Designing a nanobody against a DUF1643 domain-containing protein

Target, a DUF1643 domain-containing protein from Pseudomonadota: MADRITRRHSDGGRRSTAVFSRCGVYRYALTREWGQGRRIAFVMLNPSVADHRRNDPTIARCESRARDLGATGYRIVNLFAFRATYPQELRGAADPVGPGNDATIRRAAAWADLVICAWGADGALLDRGAEVARMLRRDGYRLCHFGLTKNGAPRHPLYLPRALQPSFWD

Starting nanobody, numbered sequentially like the target: QVQLVESGGGLVQPGRSLRLSCAASGYTFTFLVMAWYRQAPGKQRELVASILINGSTYYADSVKGRFTISRDNGKNTVYLQMNSLKPEDTAVYYCNVGSNRYWGQGTQVTVSS

A model of the two together, with the target as the first chain:
């Protein structure tokens, strides 16, 4: 916690917050809000280039889906807080999860009205997806997804039709 | 501040029906997730059914086919239609909205001869 930096940006009625490690290696959370009340937490694989000012293609999809569901804000948290463009980079990282990342994920679930998991097949790395799902369910949260892969992982939003609605993850 | 008021509980004979209602007040927006939980004496609180704003539902195995969750987004209200009630359905039933954020006070359902 003491090793974290919060960056803020406001534009066009959208307020954004991003939480990084001081060294910049990790992005723990990205929050965007444009109203009060209806909040979504997205649990993704790992951060890429999106920050407090701009989206990458994945975050743009999450934002569009949040707006379509009538949300007034969303928060991105990740199985692995390590910033990487390609999932295979996670295998080379000494600590891809990041210090205190579980607490950040749990705070996002408590903040949200709906928790959507969308980390894709690579969430199997270090059994991390199963570990996080188990943790959040133990805390009493109902998890949702936009679809499951053949092996039961919640699908990444870039590969799904925009009109696809979330479902409970039994 | 959100306030949840449950109603519709009571004492009924096995095989009969009850309909629970829970009205949310204090906000004008429609919640993304609404749910019913129950807690029997000496047991942990368990999820009975949940419903997303898009109408997608989940049911515990013990109630599938007998219970139906529904919602009226205009009234910010969630319902639980409980048919073919059994003694093992006896519990305090709790309304929950906003995933794990807001809870009602509970309404007693007792199924007994």
């Amino acid at each position: 916690m003491a090793d974290r930096i919060t960056r803020r940006h406001s534009d066009g009625g959208r307020r954004s917050t991003a939480v990084f490690s001081r060294c910049g290696v990790y992005r723990y959370a990205l929050t965007r809000e444009w109203g009060q009340g209806r909040r979504i937490a997205f649990v993704m694989l790992n951060p890429s280039v999106a920050d407090h000012r701009r989206n990458d293609p994945t975050i743009a999809r999450c934002e569009s889906r949040a707006r379509d569901l009538g949300a007034t804000g969303y928060r991105i948290v990740n199985l692995f807080a390590f910033r990487a463009t390609y999932p295979q980079e996670l295998r080379g990282a000494a600590d891809p999860v990041g210090p205190g990342n579980d607490a950040t994920i749990r705070r996002a679930a408590a903040w949200a009205d709906l928790v959507i998991c969308a980390w894709g097949a690579d969430g199997a790395l270090l059994d991390r997806g199963a570990e996080v799902a188990r943790m959040l369910r133990r805390d009493g949260y109902r998890l949702c997804h936009f679809g499951l892969t053949k092996n039961g992982a919640p699908r990444h939003p870039l590969y799904l039709p925009r009109a696809l609605q979330p479902s409970f993850w039994d | 501040q959100v306030q949840l008021v449950e109603s519709g509980g009571g004492l009924v004979q096995p095989g009969r029906s009850l309909r629970l209602s829970c009205a949310a007040s204090g906000y004008t927006f429609t919640f993304l997730v609404m749910a019913w939980y129950r807690q029997a004496p000496g047991k942990q609180r368990e999820l009975v059914a949940s419903i997303l704003i898009n109408g997608s539902t989940y049911y515990a195995d013990s109630v599938k086919g007998r219970f139906t969750i529904s919602r009226d987004n205009g009234k910010n209200t969630v319902y639980l239609q409980m048919n073919s009630l059994k003694p093992e359905d006896t519990a305090v039933y709790y309304c929950n909205v906003g995933s794990n954020r807001y809870w009602g006070q509970g309404t007693q359902v007792t199924v007994s001869s």

All structures and binding effects described here are computed, not measured.

Trial 1. Does N100L, in the binder's CDR3, affect predicted binding? Result: It seems to, and binding improves greatly. Asparagine hydrogen-bonds to the backbone of target D139 and rests against Y141. Leucine gives up that bond and lies against both G140 and Y141, while the binder's neighboring R101 gains hydrogen bonds to the target backbone at A110, W111 and A112. A nonpolar side chain probably suits the tyrosine ring and helps the loop settle. This variant becomes the reference, the best design so far, on which further replacements are made.

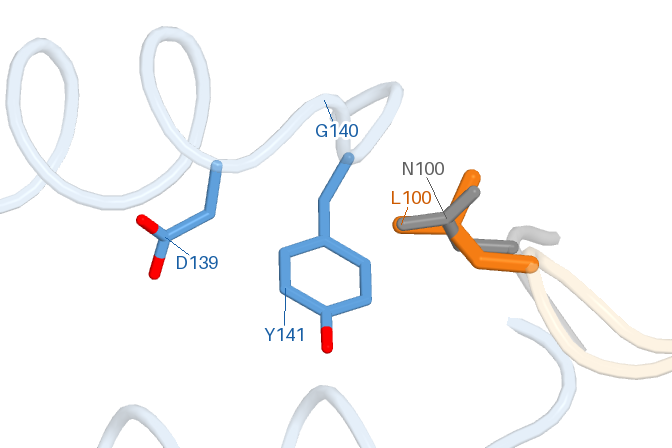
N100L beside target D139, G140 and Y141, with the old side chain gray, the new one orange and target residues blue. The close-ups each come from a single predicted structure, whose polar contacts are dashed; the discussion ignores those that don't recur across predictions.

Trial 2. True or false: G98H, in CDR3, makes the nanobody a weaker predicted binder. Result: True, much weaker. Glycine only grazes target A112 and D113, and with histidine the binder cannot be placed reliably. There may be no room for a ring here, or the loop may need glycine's flexibility. The reference keeps G98.

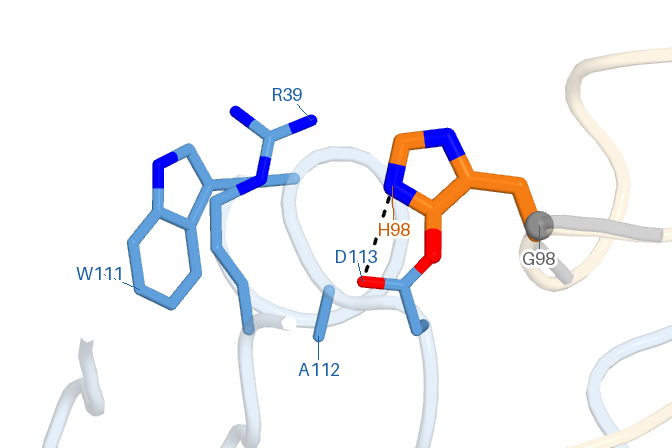
G98H near target R39, W111, A112 and D113.

Trial 3. Is the F29I+Y58T+G98Y variant predicted to bind worse than the reference? Result: Yes, far worse, and it is dropped. In the reference, CDR1's F29 lies against target G37 and R38, and CDR2's Y58 against R142, F168 and D170. The variant, whose placement is uncertain, removes both rings and adds one at position 98. The previous trial makes G98Y a suspect, but its share cannot be separated.

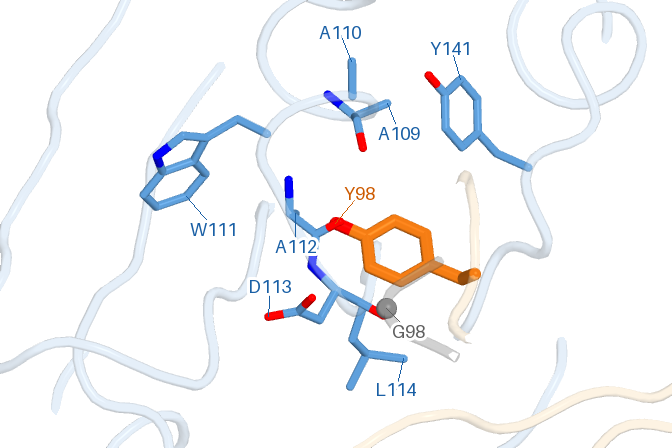
G98Y near target A112, D113 and Y141, with the variant laid onto the earlier design's pose.

Trial 4. Is predicted binding lower or higher after T30S+S50R+T57S? Result: Much lower, with no dependable binding arrangement, so the reference stands. Binder T30 in CDR1 makes a backbone hydrogen bond to target R38, while in CDR2 S50 sits against target F168 and T57 brushes it. Arginine at position 50 could crowd that ring and repel target R142, though the other replacements may contribute.

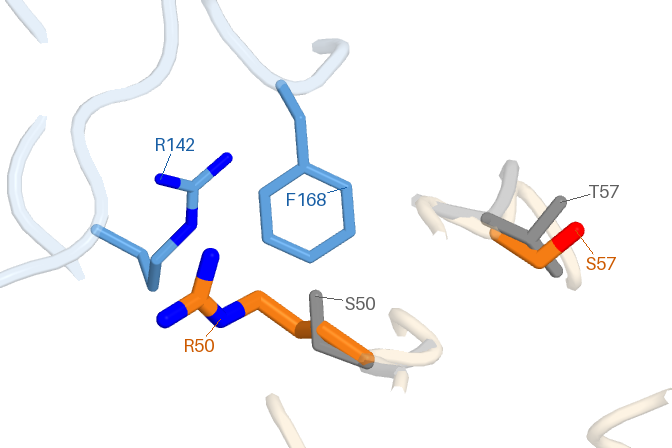
S50R and T57S near target R142 and F168, with the variant laid onto the earlier design's pose.

Trial 5. If we introduced R101E in CDR3, should we expect the binder to improve? Result: No, expect a steep decline. Arginine forms a salt bridge with target D113 and hydrogen-bonds to the backbone from A110 to A112. Glutamate cannot donate those bonds and would repel D113, which plausibly explains why no trustworthy complex emerges. Removing a positive charge near target R39 apparently does not compensate. R101 stays.

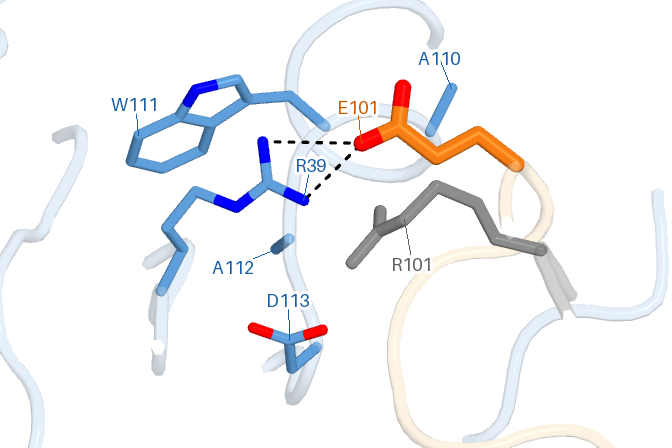
R101E beside target R39, A110, W111, A112 and D113.

Trial 6. Does V33L+S56D+S99N affect predicted binding? Result: It seems to, and binding improves. In CDR1, L33 keeps valine's contact with target F168 and trades L114 for R142. In CDR2, D56 turns a glancing contact into packing against target S167 and a hydrogen bond to the F168 backbone. In CDR3, N99 retains serine's contact with target D113, adds Y141, and hydrogen-bonds to the backbone of A109 and A112. Longer polar side chains may reach backbone groups that serine misses, but the credit is shared. All three enter the reference.

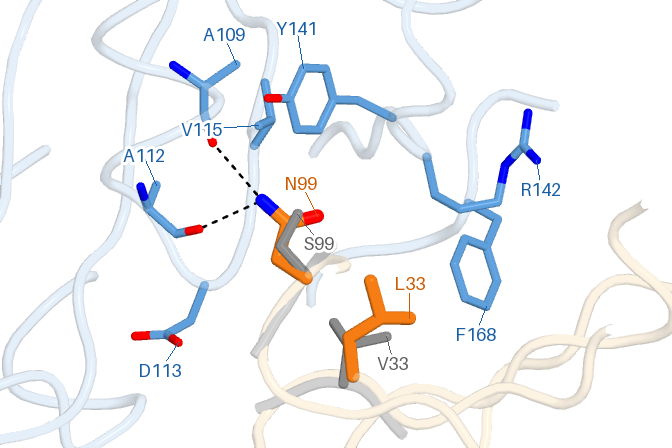
S99N and V33L among target A109, A112, D113, Y141, R142 and F168.

Trial 7. True or false: L32P+L52V+T57I weakens predicted binding. Result: True, and severely. In CDR1, L32 touches target R38, I40 and L114, and proline loses I40. In CDR2, L52 touches target C144, S167 and F168, and valine keeps only F168. Position 57 remains marginal. Binder N99 also loses its bonds to target A109 and A112. New contacts form elsewhere, but probably cannot offset these losses and the thinner nonpolar packing. The reference is unchanged.

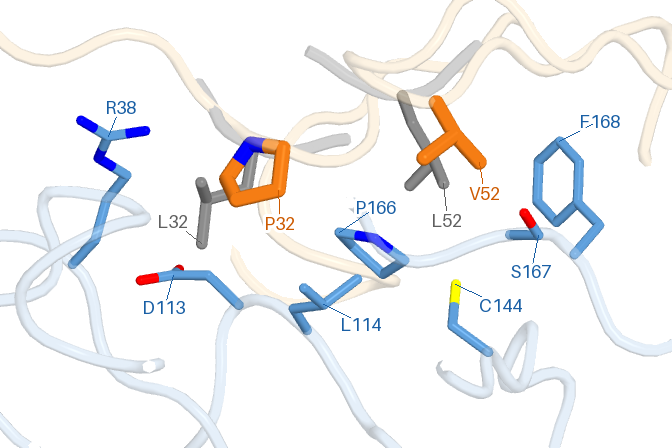
L32P and L52V near target R38, L114, C144, S167 and F168.

Trial 8. Is the L52Y+N54A+T57I variant, altered only in CDR2, predicted to bind worse than the reference? Result: Yes, far worse, and it is discarded. Binder N54 touches target Q165 and hydrogen-bonds to the P166 backbone, which an alanine side chain cannot do. Tyrosine may also be too large for leucine's place beside target C144 and F168. With no credible model of the complex, both explanations remain tentative.

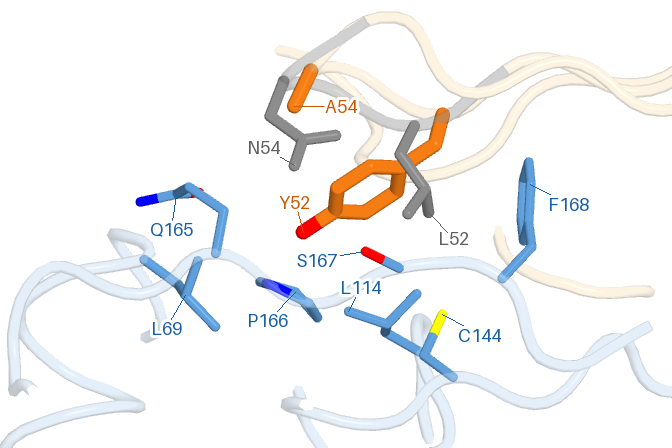
L52Y and N54A near target C144, Q165, P166 and F168.

Trial 9. Is predicted binding lower or higher after L32F+D56V+N99F? Result: Much lower, and the binder's position becomes uncertain. Valine and phenylalanine remove the polar groups with which binder D56 and N99 can bond to the target backbone, while F32 brings extra bulk toward target I40 and L114. Any of these could be responsible. None is kept.

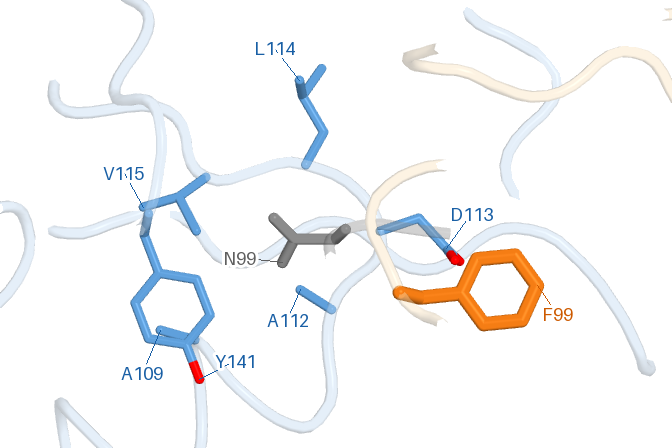
N99F near target A109, A112, D113 and Y141, with the variant laid onto the earlier design's pose.

Trial 10. If we introduced L32K+D56L+Y58N, should we expect the binder to improve? Result: No, expect a large decline, with no well-defined complex. Lysine would bring a positive charge to nonpolar target I40 and L114, next to the positive R38. The binder also loses D56's hydrogen-bonding side chain and Y58's ring against target F168 and D170. The penalties may accumulate, and the reference stands.

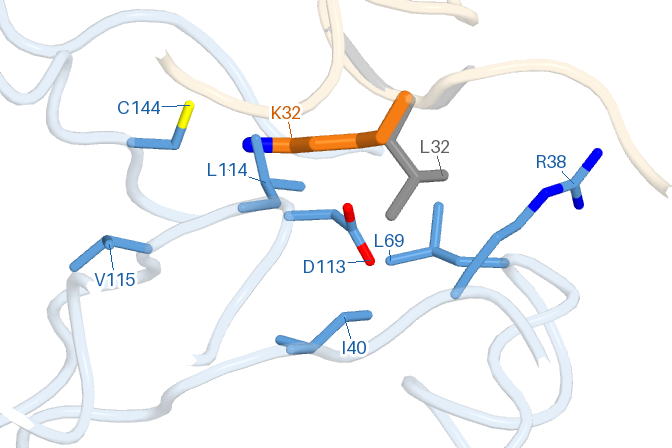
L32K near target R38, I40 and L114, with the variant laid onto the earlier design's pose.

Trial 11. Does L52I+D56L+N99Y affect predicted binding? Result: It seems to, and binding weakens sharply. Binder I52 holds target F168 but loses C144 and S167, L56 loses the bond to the F168 backbone, and T30 loses its bond to R38. Binder Y99 touches more of the target than asparagine does, exchanging bonds to the A109 and A112 backbone for bonds to V115 and R142. A wider footprint at one position does not ensure a better design, and this variant is set aside.

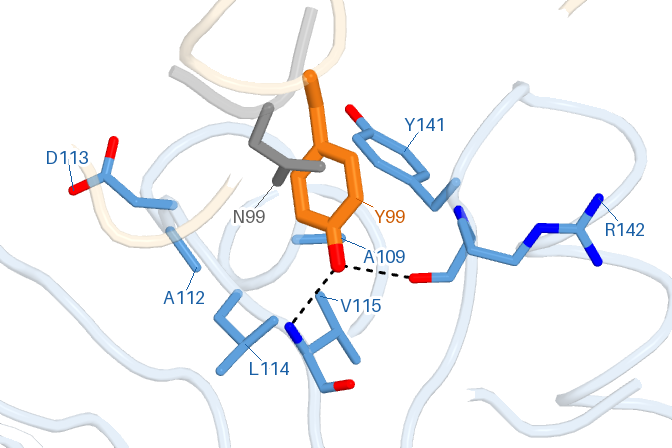
N99Y among target A112, D113, L114, V115, Y141 and R142.

Trial 12. True or false: L52F makes the nanobody a weaker predicted binder. Result: True, far weaker. This replacement alone leaves the binder without a reliable placement. Phenylalanine is nonpolar like leucine, so shape is the likely problem beside target C144, S167 and F168. Valine and isoleucine lose contacts there in earlier variants, while an aromatic ring seems too bulky. L52 stays.

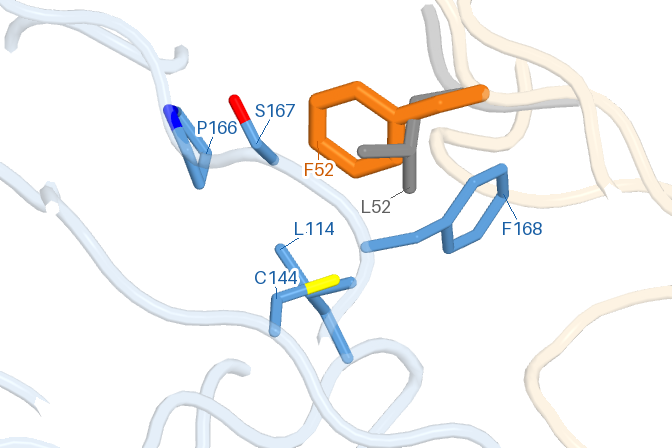
L52F beside target L114, C144, P166, S167 and F168.

Trial 13. Is the L32K+L52P+Y58V variant predicted to bind worse than the reference? Result: Yes, far worse, and it is not adopted. It removes the binder's leucine against target I40 and L114, its leucine against C144 and F168, and its tyrosine against F168 and D170. Proline may also distort CDR2. No convincing complex emerges, and the individual costs are unknown.

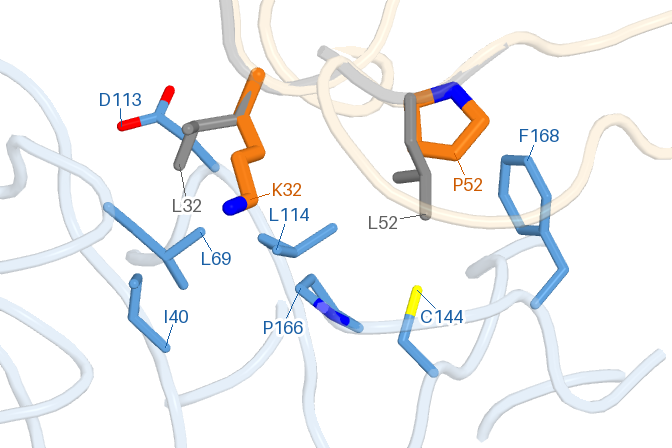
L32K and L52P near target I40, L114, C144 and F168, with the variant laid onto the earlier design's pose.

Trial 14. Is predicted binding lower or higher after I53L in CDR2? Result: Neither; it is essentially the same. Both side chains only skim target R38, so exchanging these similar residues probably alters little at the interface. The reference keeps I53.

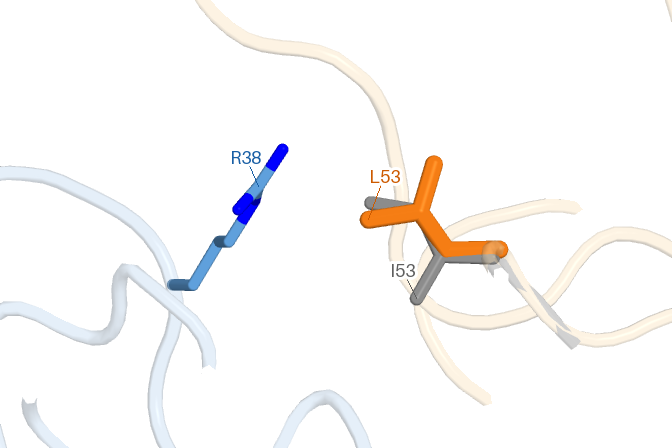
I53L near target R38.

Trial 15. If we introduced D56E, should we expect the binder to improve? Result: No, expect no meaningful change. Glutamate preserves aspartate's contact with target S167 and its bond to the F168 backbone, adding a hydrogen bond to S167 and packing against F168. Meanwhile binder N99 loses its links to target A109, A112 and Y141. Gains and losses may cancel, and D56 is retained.

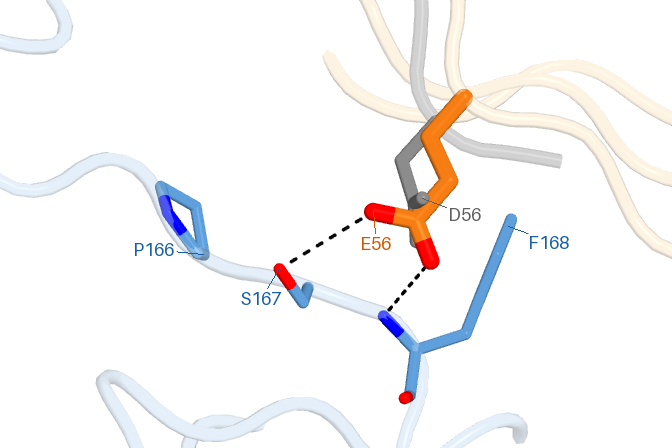
D56E beside target P166, S167 and F168.

Trial 16. Does L33Q+N54R+D56G affect predicted binding? Result: It seems to, and binding improves. Binder Q33 keeps leucine's contact with target F168, touches L114, and hydrogen-bonds to R142 and the D113 backbone. Binder Y37, in the framework, and N96, in CDR3, also gain bonds to R142. Binder R54 still touches target Q165 but bonds to the backbone of D68 instead of P166. G56 barely reaches target F168, so aspartate's bond there is dispensable in this combination. The polar network around R142 may explain the gain, although no replacement is tested alone. This variant becomes the reference.

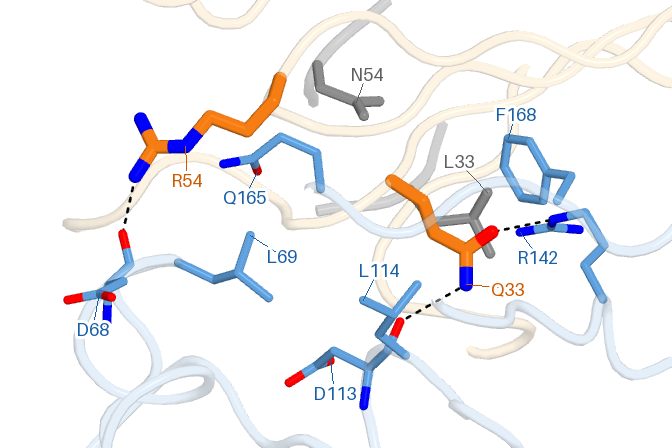
L33Q and N54R among target D68, D113, L114, Q165, R142 and F168.

Trial 17. True or false: S50Q+Y58K+L100T weakens predicted binding. Result: True, by a wide margin. Binder Q50 still meets target F168, and K58 keeps tyrosine's partners while adding a salt bridge to D170. However, T100 loses target Y141, Q33 loses L114, Y37 loses its packing against R142, and N99 loses its bond to A109. The salt bridge apparently cannot repay these losses, and the reference stands.

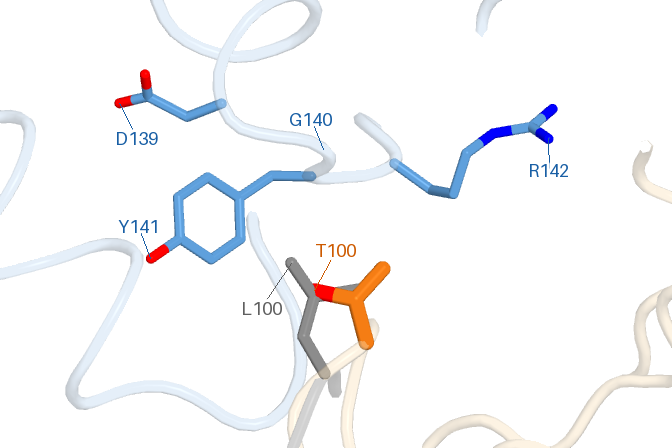
L100T beside target D139, G140, Y141 and R142.

Trial 18. Is the L32M+R54D+L100N variant predicted to bind worse than the reference? Result: Yes, far worse, with no reliable placement. Binder D54 would put a negative charge where arginine bonds to the backbone of acidic target D68, and M32 alters the side chain against target R38, I40 and L114. L100N undoes the replacement favored in trial 1, so it likely contributes. The variant is dropped.

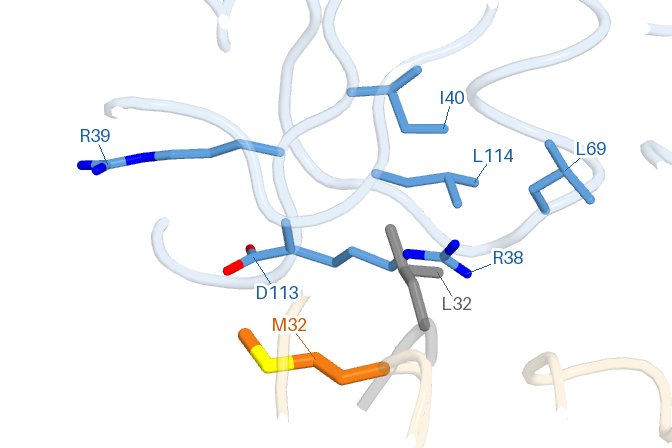
L32M near target R38, I40 and L114.

The best design overall comes from trial 16. It carries V33Q+N54R+S56G+S99N+N100L relative to the start, has a confidently modelled interface, and is predicted to bind far better.

Final nanobody: QVQLVESGGGLVQPGRSLRLSCAASGYTFTFLQMAWYRQAPGKQRELVASILIRGGTYYADSVKGRFTISRDNGKNTVYLQMNSLKPEDTAVYYCNVGNLRYWGQGTQVTVSS

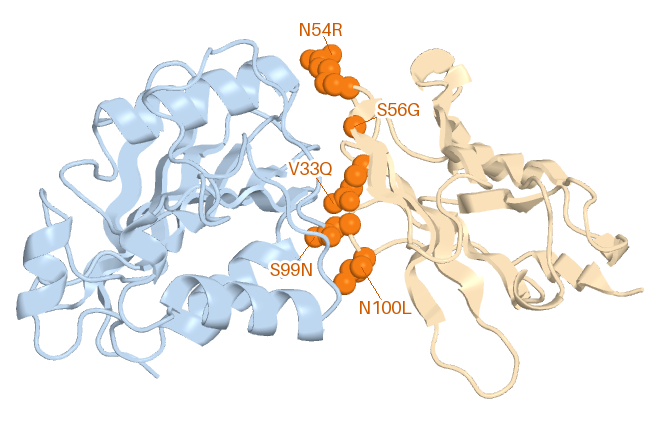
The whole final complex, with the target pale blue, the binder pale orange and side chains that differ from the start as orange spheres.

The predictions favor a binder that combines closely fitted nonpolar side chains with hydrogen bonds to the target's backbone. Single replacements give the clearest evidence: leucine at binder position 100 against target G140 and Y141, leucine at 52 against C144 and F168, arginine at 101 to pair with D113 and the nearby backbone, and glycine at 98.

Combined replacements suggest, less firmly, glutamine at binder position 33 joining Y37 and N96 around target R142, asparagine at 99 for the A109 and A112 backbone, and arginine at 54 toward D68. They also support keeping binder F29 and L32 near target R38, and the small S50 and aromatic Y58 against target F168. Binder positions 53 and 56 tolerate conservative changes.

The predictions disfavor rings at binder positions 52 and 98, a negative charge at 101, and combinations that disturb L32 or trade nonpolar packing for an extra salt bridge.